Student: The target is a DUF2783 domain-containing protein from Tardibacter chloracetimidivorans: MEVQMPKALTEDERHILKRLNGDVSTSDLVQMLFDLAGHLERDGQLACAKLASVAAMRLERQETSIH

The starting antibody Fv, numbered sequentially along each chain, is: VH: QVQLQESGPGLVKPSETLSLTCAVSGYSINDEYVNGWIRQPPGKGLEWIGSILSRGRTTYNPSLKSRVTISVDTSKNQFSLKLSSVTAADTAVYYCAGTHFLEDTFDNWGQGTLVTVSS VL: QSVLTQPPSVSAAPGQKVTISCSGSSSNIGNYGVSWYQQLPGTAPKRLIYDNKPSSSGIPDRFSGSKSGTSATLGITGLQTGDEADYYCGTKDIDGPIVFGGGTKLEIK

Backbone model:
């Protein structure tokens, strides 16, 4: 059984991961999820794009309810 | 029973801002819904103006984007349209509409309101 | 020019059938569910068909939708005088816009 080696991260992916390792607000995370949904949609991953958008919307709504 | 109802002035002067509100009942605009505005000049076809996903994620028709703002008031379950710098070309029936996010097009429409741009 | 192309008009006699075409591209009809709207004179558009299925349980079975590639078709059978209306196709385009056809006037003669 051969183990597939992970694909190397792009410069953009490394930049995103650095931002996540910092102090990311809920509002920032919501925006990152909507950005991911846009990328997924342009890449033809329509179901995944909708899932990311639902996650973003629910996270945004949850934050509003806390305040 | 879902209902959408447009309200706002029916007459707007050139160069001023067209401002409309849509009152929504039957669902919460803060849920997984897309709400938006469509217009129809008299005797002509439908033109999508823009949409807002939930409470703040907007997409606008590129031909109108510089003049359009769509916003939400979740406490009133209403959303609104502002179209700045209007001309006679903006005379149309304006519809508000909404649909569940998983659908690609609007299934719930208001009755429409005619806005005339005239001096 | 509308993004989606429809014939300007179609006509048929009561009881007959008609089809209305809608031509688009891979960025819209090719990717997303297509809707058909009926607009009776003086009224708001009503969505009859979404993604080739009735939009709600109250839509008569004589309305049907289909699509192939970048084209979609509305079929109406058992035509009634109350079906005389403008019909629009609509769908999403990539990156979020909603696009419509120019509309087709159905005349019952």
């Amino acid at each position: 059984m051969e183990v597939q080696m992970p694909k190397a991260l792009t410069e953009d992916e490394r930049h995103i991961l650095k931002r996540l390792n910092g102090d990311v607000s809920t509002s920032d995370l919501v925006q990152m999820l909507f950005d991911l949904a846009g990328h997924l949609e342009r890449d033809g991953q329509l179901a995944c794009a909708k899932l990311a958008s639902v996650a973003a919307m629910r996270l945004e709504r949850q934050e509003t309810s806390i305040h | 029973q879902v209902q959408l109802q447009e309200s706002g002035p029916g007459l707007v002067k050139p160069s001023e801002t067209l401002s409309l509100t849509c009152a929504v009942s039957g669902y919460s605009i803060n849920d997984e819904y897309v709400n938006g505005w469509i217009r129809q000049p008299p005797g002509k076809g439908l033109e999508w103006i823009g949409s807002i996903l939930s409470r703040g994620r907007t997409t606008y028709n590129p031909s109108l984007k510089s003049r359009v703002t769509i916003s939400v008031d979740t406490s009133k379950n209403q959303f609104s349209l502002k179209l700045s710098s209007v001309t006679a070309a903006d005379t149309a029936v304006y519809y508000c509409a909404g649909t569940h996010f998983l659908e690609d097009t609007f299934d719930n429409w208001g009755q429409g309101t005619l806005v005339t741009v005239s001096s | 020019q509308s993004v989606l192309t429809q014939p300007p008009s179609v006509s048929a006699a009561p009881g007959q059938k008609v089809t209305i075409s809608c031509s688009g591209s891979s960025s819209n009809i090719g990717n997303y569910g297509v809707s058909w709207y009926q607009q009776l004179p003086g009224t708001a558009p009503k969505r009859l068909i979404y993604d080739n299925k009735p939009s709600s349980s109250g839509i008569p079975d004589r309305f049907s939708g289909s699509k192939s590639g970048t084209s979609a078709t509305l079929g109406i059978t058992g035509l009634q005088t109350g079906d005389e209306a403008d019909y629009y196709c609509g769908t999403k385009d990539i990156d979020g816009p909603i696009v419509f056809g120019g509309g087709t006037k159905l005349e019952i003669k």

Tutor: Nothing here is measured in a lab; structures and outcomes alike are computed.

Student: Take heavy-chain S54G+F101I. Ser54 in CDR-H2 rests on the target's Met57, and Phe101 in CDR-H3 lies across target Lys50, Ser53, Val54 and Met57. Is predicted affinity enhanced over the starting design?

Tutor: Yes, greatly, and this becomes the parent for further edits. Gly54 only grazes the target, while Ile101 keeps Ser53 and Met57 and hydrogen-bonds to Lys50 through its backbone. Heavy-chain Arg57 gains a salt bridge to target Asp35, and heavy-chain Arg55 trades its hydrogen bond to target Thr64 for a backbone one to Glu60. Smaller side chains may let the loops settle better, though neither edit can be credited alone.

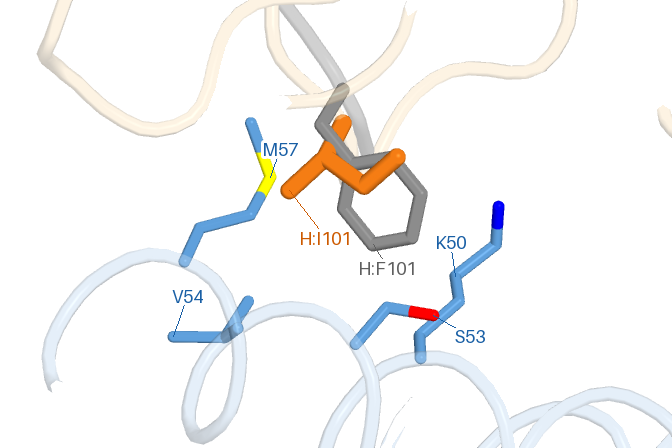
Heavy-chain F101I beside target Lys50, Ser53, Val54 and Met57, with the old side chain gray, the new one orange and the target blue. Only one of the repeated predictions is pictured each time, with dashes for its possible hydrogen bonds; the text goes by what most predictions agree on, which may be fewer bonds.

Student: Next is heavy-chain N30E+R55K with light-chain Y32F. Asn30 touches target Arg61, Arg55 meets Glu60 and Thr64, and Tyr32 hydrogen-bonds to Glu41 and leans on Leu46. Would these make the binder better?

Tutor: Probably not; it looks far worse. No reliable bound arrangement emerges, so there are no new contacts to explain why.

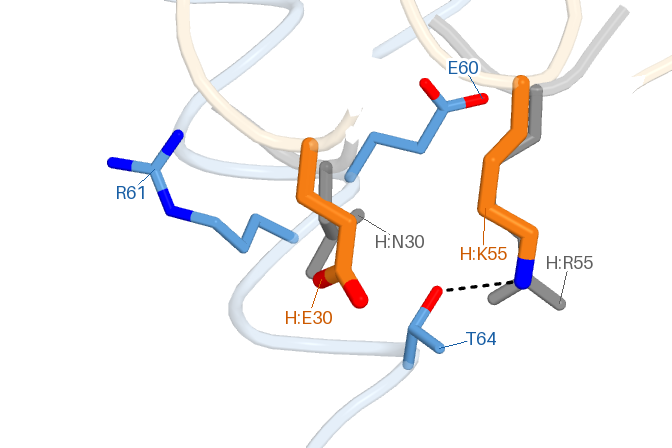
Heavy-chain R55K and N30E near target Glu60, Arg61 and Thr64.

Student: What is the net effect of just heavy-chain R55K and light-chain Y32F, at those same contacts?

Tutor: A large predicted loss, again with the placement uncertain, so the drop does not require N30E. Lysine keeps the charge but lacks arginine's broad, flat tip, and phenylalanine lacks tyrosine's hydrogen-bonding hydroxyl. Either could matter.

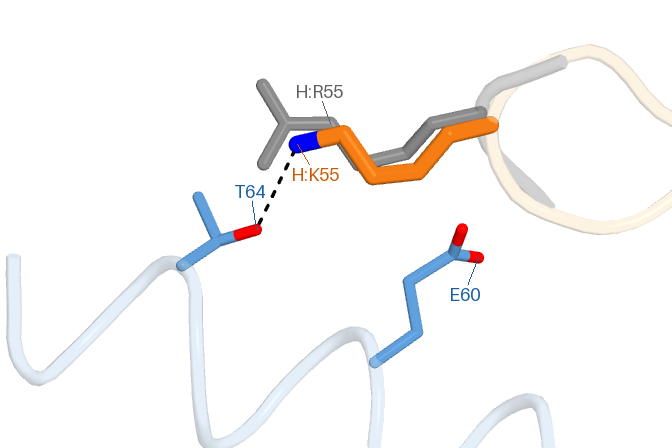
Heavy-chain R55K near target Glu60 and Thr64.

Student: Consider heavy-chain R57S with light-chain K92H. Arg57 engages target Gln31, Phe34 and Asp35, while Lys92 pairs with Glu41 near the like-charged Lys50. Is modelled affinity enhanced?

Tutor: No, sharply diminished, and the complex is too uncertain to read. Serine is short and histidine mostly neutral, so both salt bridges are presumably lost.

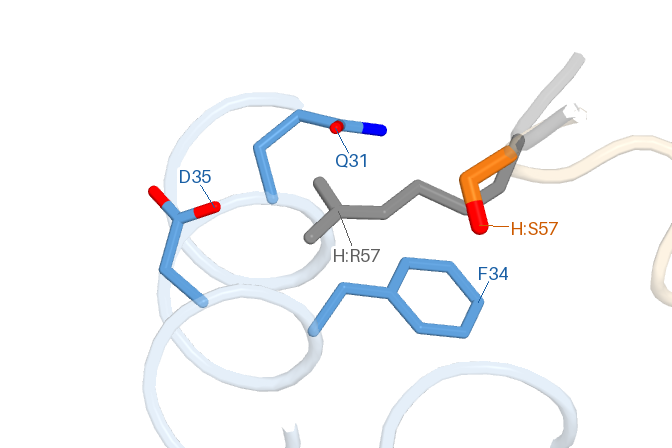
Heavy-chain R57S, overlaid on the parent's pose, with target Gln31, Phe34 and Asp35.

Student: Would heavy-chain Y33I+L53I+D104N improve things? Tyr33 brushes the target's Met57, Leu53 sits against Phe34, and Asp104 forms a salt bridge with Lys50.

Tutor: Probably not; it looks much worse, with no dependable binding mode. Asparagine gives up the charge that suits Lys50, but the isoleucines could also disturb the loops.

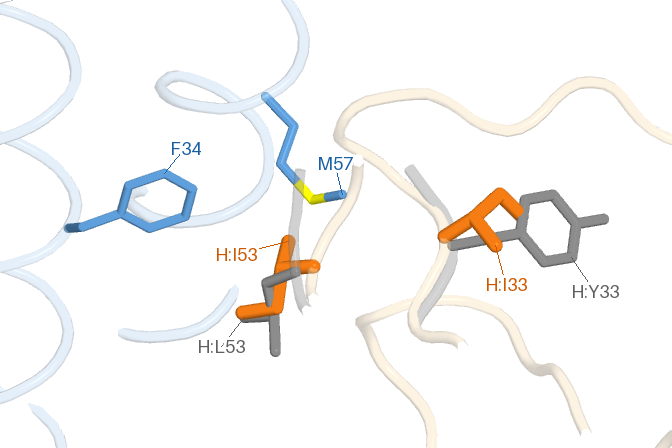
Heavy-chain L53I and Y33I, overlaid on the parent's pose, with target Phe34 and Met57.

Student: Now heavy-chain R55P+E103D with light-chain K92N. Arg55 lies along target Glu60 and Thr64, Glu103 skims Lys50, and Lys92 pairs with Glu41. What is the net effect?

Tutor: A heavy loss in predicted binding, leaving the docking unresolved. Proline may distort a backbone that bonds to Glu60, and asparagine cannot offer Glu41 a positive charge.

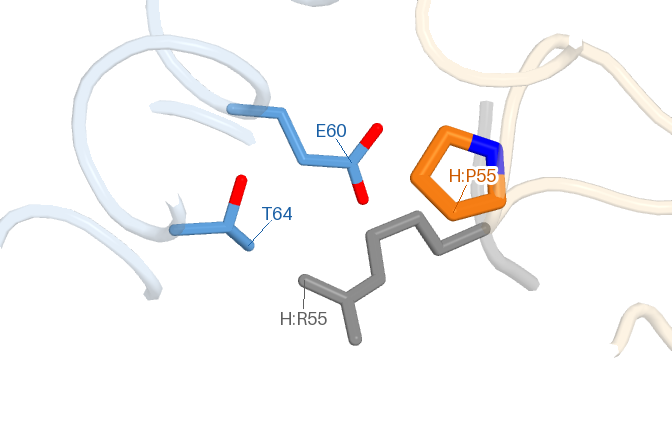
Heavy-chain R55P, overlaid on the parent's pose, with target Glu60 and Thr64.

Student: In heavy-chain E32V+R55Y+I101L, Glu32 starts with salt bridges to target Arg58 and Arg61, Arg55 meets Glu60 and Thr64, and Ile101 contacts Lys50, Ser53 and Met57. Does predicted affinity rise?

Tutor: No, it falls. Val32 touches Val54 and Arg58 but forms no salt bridges. Tyr55 and Leu101 still cover the target, yet lose their backbone hydrogen bonds, and heavy-chain Arg57 loses its bridge to Asp35. Heavy-chain Asp31 picks up target Arg58, but the added packing and that new pairing apparently cannot repay the polar losses.

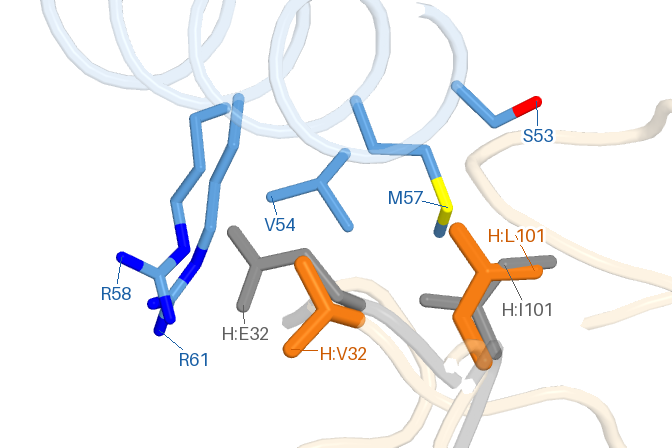
Heavy-chain I101L and E32V with target Ser53, Val54, Met57, Arg58 and Arg61.

Student: Would heavy-chain D31G+R57L help? Asp31 pairs with target Arg61, and Arg57 reaches Gln31, Phe34 and Asp35.

Tutor: Probably not; it looks far worse, and no trustworthy complex is found. Leucine might suit Phe34 but offers nothing to its polar neighbours, while glycine removes Arg61's acidic partner.

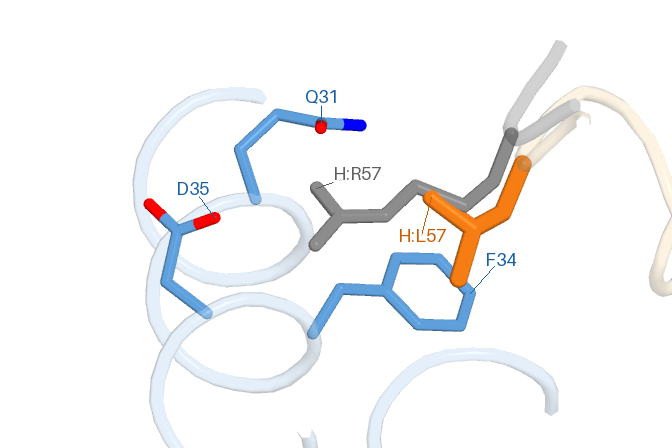
Heavy-chain R57L, overlaid on the parent's pose, with target Gln31, Phe34 and Asp35.

Student: What is the net effect of heavy-chain R55F+D104L with light-chain I94T? Arg55 contacts target Glu60 and Thr64, Asp104 pairs with Lys50, and Ile94 rests against Glu41 and Arg42.

Tutor: A large computed loss, with the binder's position in doubt. Putting oily side chains opposite Glu60 and Lys50 is a plausible cause, though the smaller threonine may contribute.

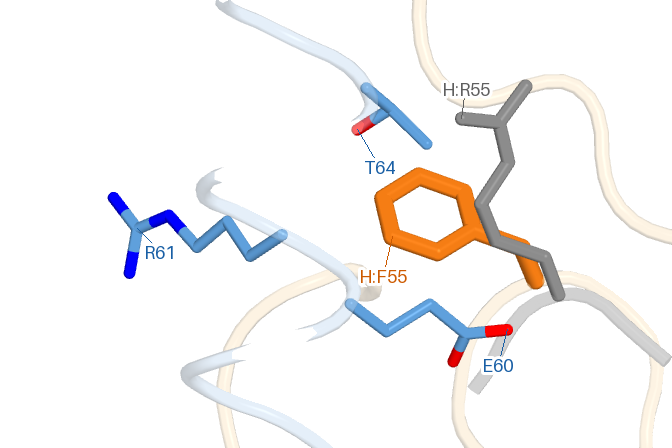
Heavy-chain R55F near target Glu60, Arg61 and Thr64.

Student: Take heavy-chain N30E+G56S. Asn30 touches target Arg61, and Gly56 has no consistent contact. Is affinity expected to increase?

Tutor: Yes, and this becomes the parent. Ser56 hydrogen-bonds to target Gln31 and Glu60, Glu30 adds a backbone hydrogen bond to Arg61, and heavy-chain Arg55 regains its bond to Thor64's side of the site, at Thr64 itself. A small hydroxyl seems to suit that polar gap, although the edits share the credit.

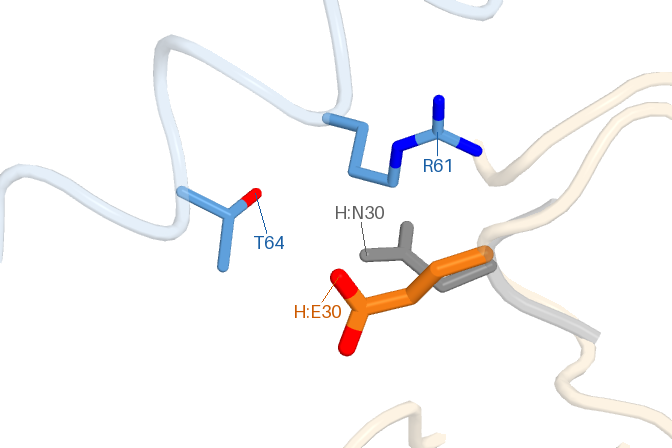
Heavy-chain N30E near target Arg61 and Thr64.

Student: Would heavy-chain R57P with light-chain K92R make a better binder? Arg57 holds target Gln31, Phe34 and Asp35, and Lys92 bridges to Glu41.

Tutor: Probably not; it looks much worse, without a credible bound structure. The light chain keeps its charge, so suspicion falls on proline, which removes Arg57's polar reach and constrains the loop.

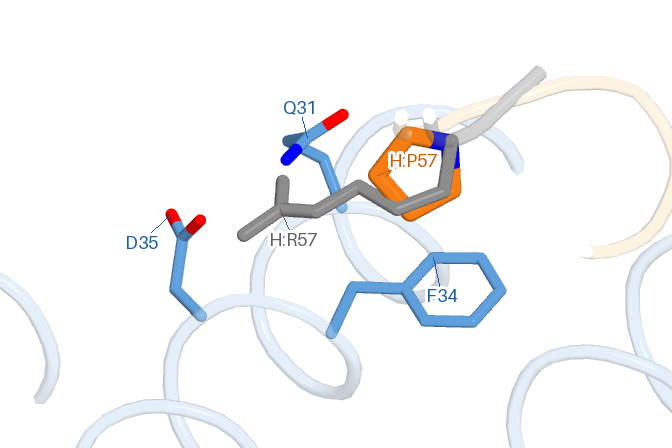
Heavy-chain R57P near target Gln31, Phe34 and Asp35.

Student: Then heavy-chain S56F+I101P. Ser56 bonds to target Gln31 and Glu60; Ile101 touches Ser53 and Met57, with a backbone bond to Lys50. What is the net effect?

Tutor: A steep predicted loss, with no clear docking. Phenylalanine cannot replace serine's hydroxyl and may crowd the gap, while proline could reshape CDR-H3.

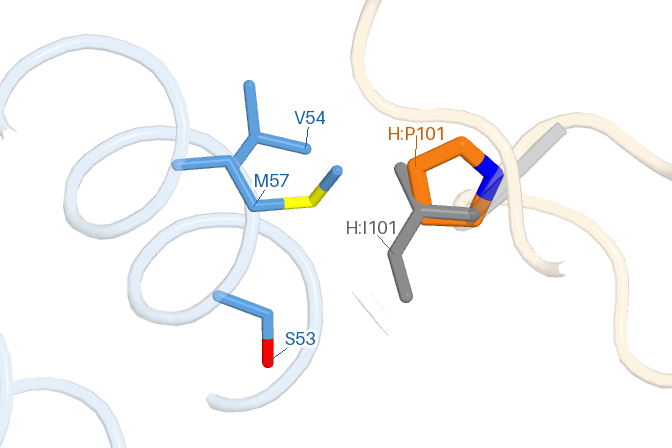
Heavy-chain I101P near target Ser53, Val54 and Met57.

Student: Does heavy-chain L53G+D104Y enhance modelled affinity? Leu53 leans on target Phe34, and Asp104 pairs with Lys50.

Tutor: No, it is greatly diminished. Gly53 hardly reaches Phe34 or Met57, and Tyr104 lies against Lys50 without a salt bridge. Heavy-chain Ser56 and Arg57 both let go of target Gln31, and Arg57 abandons Asp35, bonding to Ser53 instead. Bulk at heavy-chain 53 may therefore help position its neighbours.

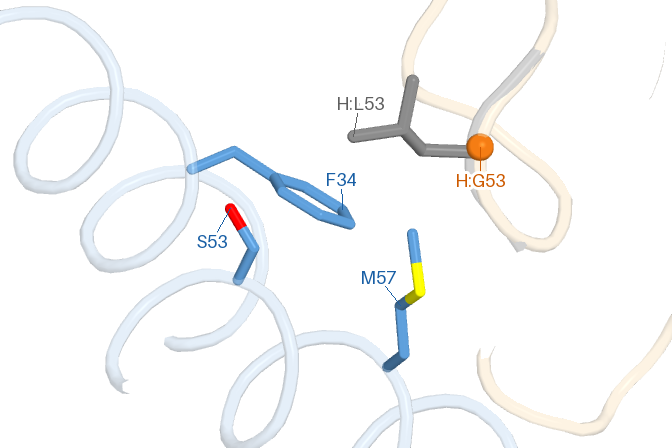
Heavy-chain L53G with target Phe34, Ser53 and Met57.

Student: Would heavy-chain L53Q+G54F+R55E be an improvement? Leu53 contacts target Phe34, Gly54 grazes Met57 and Glu60, and Arg55 bonds to Glu60 and Thr64.

Tutor: Probably not; it looks far worse, and its contacts cannot be trusted. Potential problems include a polar group against Phe34, a large ring replacing glycine, and a negative charge facing Glu60.

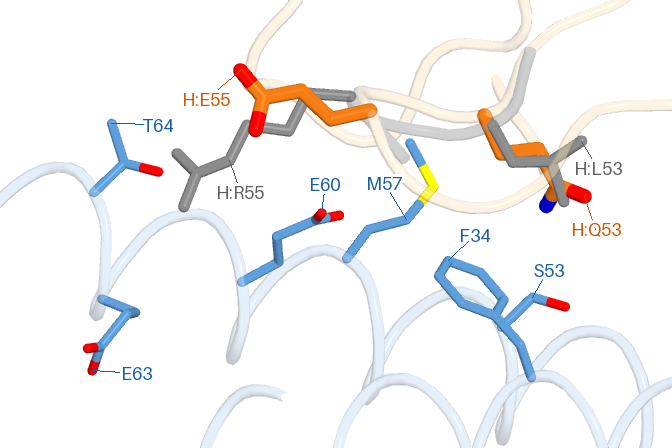
Heavy-chain L53Q and R55E with target Phe34, Ser53, Met57, Glu60, Glu63 and Thr64.

Student: Consider heavy-chain N35H+L53F with light-chain Y32F. Asn35 has no regular target contact, Leu53 touches Phe34, and Tyr32 bonds to Glu41 beside Leu46. What is the net effect?

Tutor: A net gain in predicted binding, giving a new parent. Phe53 spans target Phe34 and Met57, plausibly filling that hydrophobic patch better. Heavy-chain Ser56 and Glu103 add backbone bonds to target Glu60 and Lys50, respectively, though heavy-chain Leu102 leaves Lys50. His35 makes no lasting contact, so any effect is probably indirect. Light-chain Phe32 stays against Glu41 and Leu46 without the hydroxyl. That tolerance suggests R55K drove the earlier paired loss, although the parent has changed since.

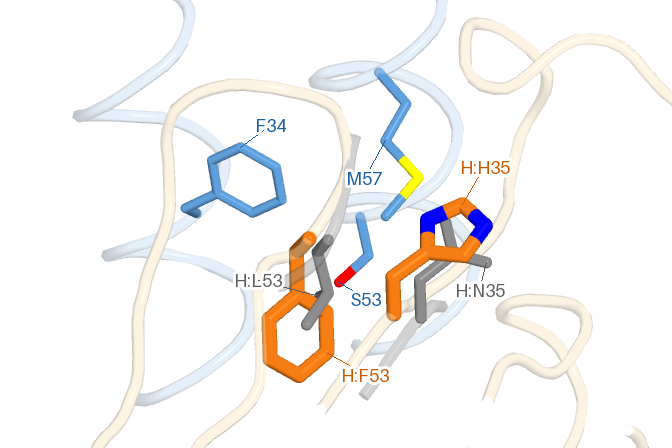
Heavy-chain L53F and N35H with target Phe34, Ser53 and Met57.

Student: Does heavy-chain F53L+T99S+I101F raise predicted affinity? Phe53 covers target Phe34 and Met57, Thr99 has no stable contact, and Ile101 meets Lys50, Ser53 and Met57.

Tutor: No, it lowers it, so the parent stays. Leu53 still reaches both partners, and Ser99 stays clear. Phe101 keeps the backbone bond to Lys50 and touches Val54 but leaves Ser53. Heavy-chain Arg57 and Glu103 lose their bonds to target Gln31 and Lys50, respectively, while other contacts appear. The contacts give no simple explanation, but undoing two edits from improved candidates fits a preference for Phe53 and Ile101.

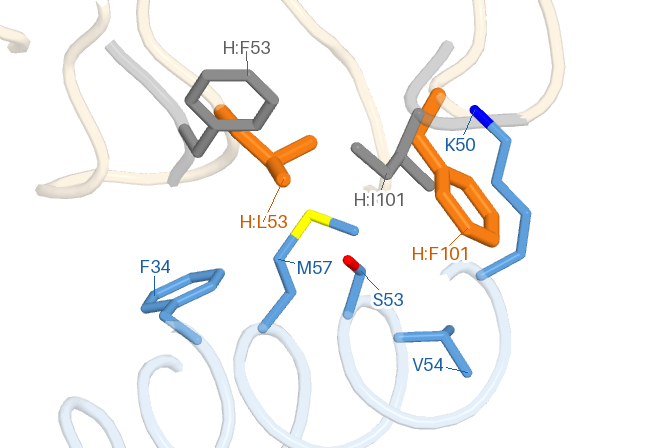
Heavy-chain I101F and F53L with target Phe34, Lys50, Ser53, Val54 and Met57.

Student: Which design is best overall?

Tutor: The one carrying heavy-chain N30E+N35H+L53F+S54G+G56S+F101I and light-chain Y32F. It is predicted to bind far better than the start, with moderate confidence in its interface: VH: QVQLQESGPGLVKPSETLSLTCAVSGYSIEDEYVHGWIRQPPGKGLEWIGSIFGRSRTTYNPSLKSRVTISVDTSKNQFSLKLSSVTAADTAVYYCAGTHILEDTFDNWGQGTLVTVSS VL: QSVLTQPPSVSAAPGQKVTISCSGSSSNIGNFGVSWYQQLPGTAPKRLIYDNKPSSSGIPDRFSGSKSGTSATLGITGLQTGDEADYYCGTKDIDGPIVFGGGTKLEIK

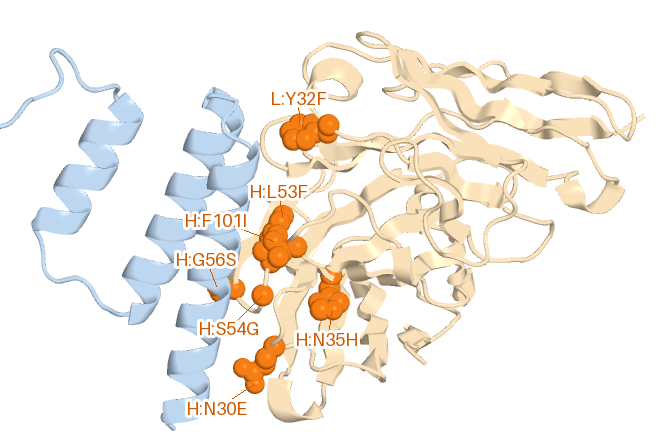
The whole final complex, with the target pale blue, the binder pale orange and side chains that differ from the start as orange spheres.

Student: What does this target want from a binder?

Tutor: The predictions favor a fitted hydrophobic centre surrounded by complementary charges on the target's helices. In the centre, heavy-chain Phe53 covers target Phe34 and Met57, with Ile101 against Ser53 and Met57. In CDR-H2, they favor tiny Gly54, a hydroxyl at 56 for target Gln31 and Glu60, Arg55 for Glu60 and Thr64, and Arg57 for Gln31, Phe34 and Asp35.

Acidic heavy-chain residues at 31, 32 and 104 suit target Arg61, Arg58 and Lys50, respectively. Light-chain Lys92 and Asp95 pair with target Glu41 and Arg42, while light-chain 32 can cover Leu46 with a plain aromatic ring.

The predictions argue against replacing heavy-chain Arg55 or Arg57, neutralising the salt bridges, stripping the side chain from heavy-chain 53, or putting proline in these contact loops. Because the edits came in groups, each single-position preference remains an inference.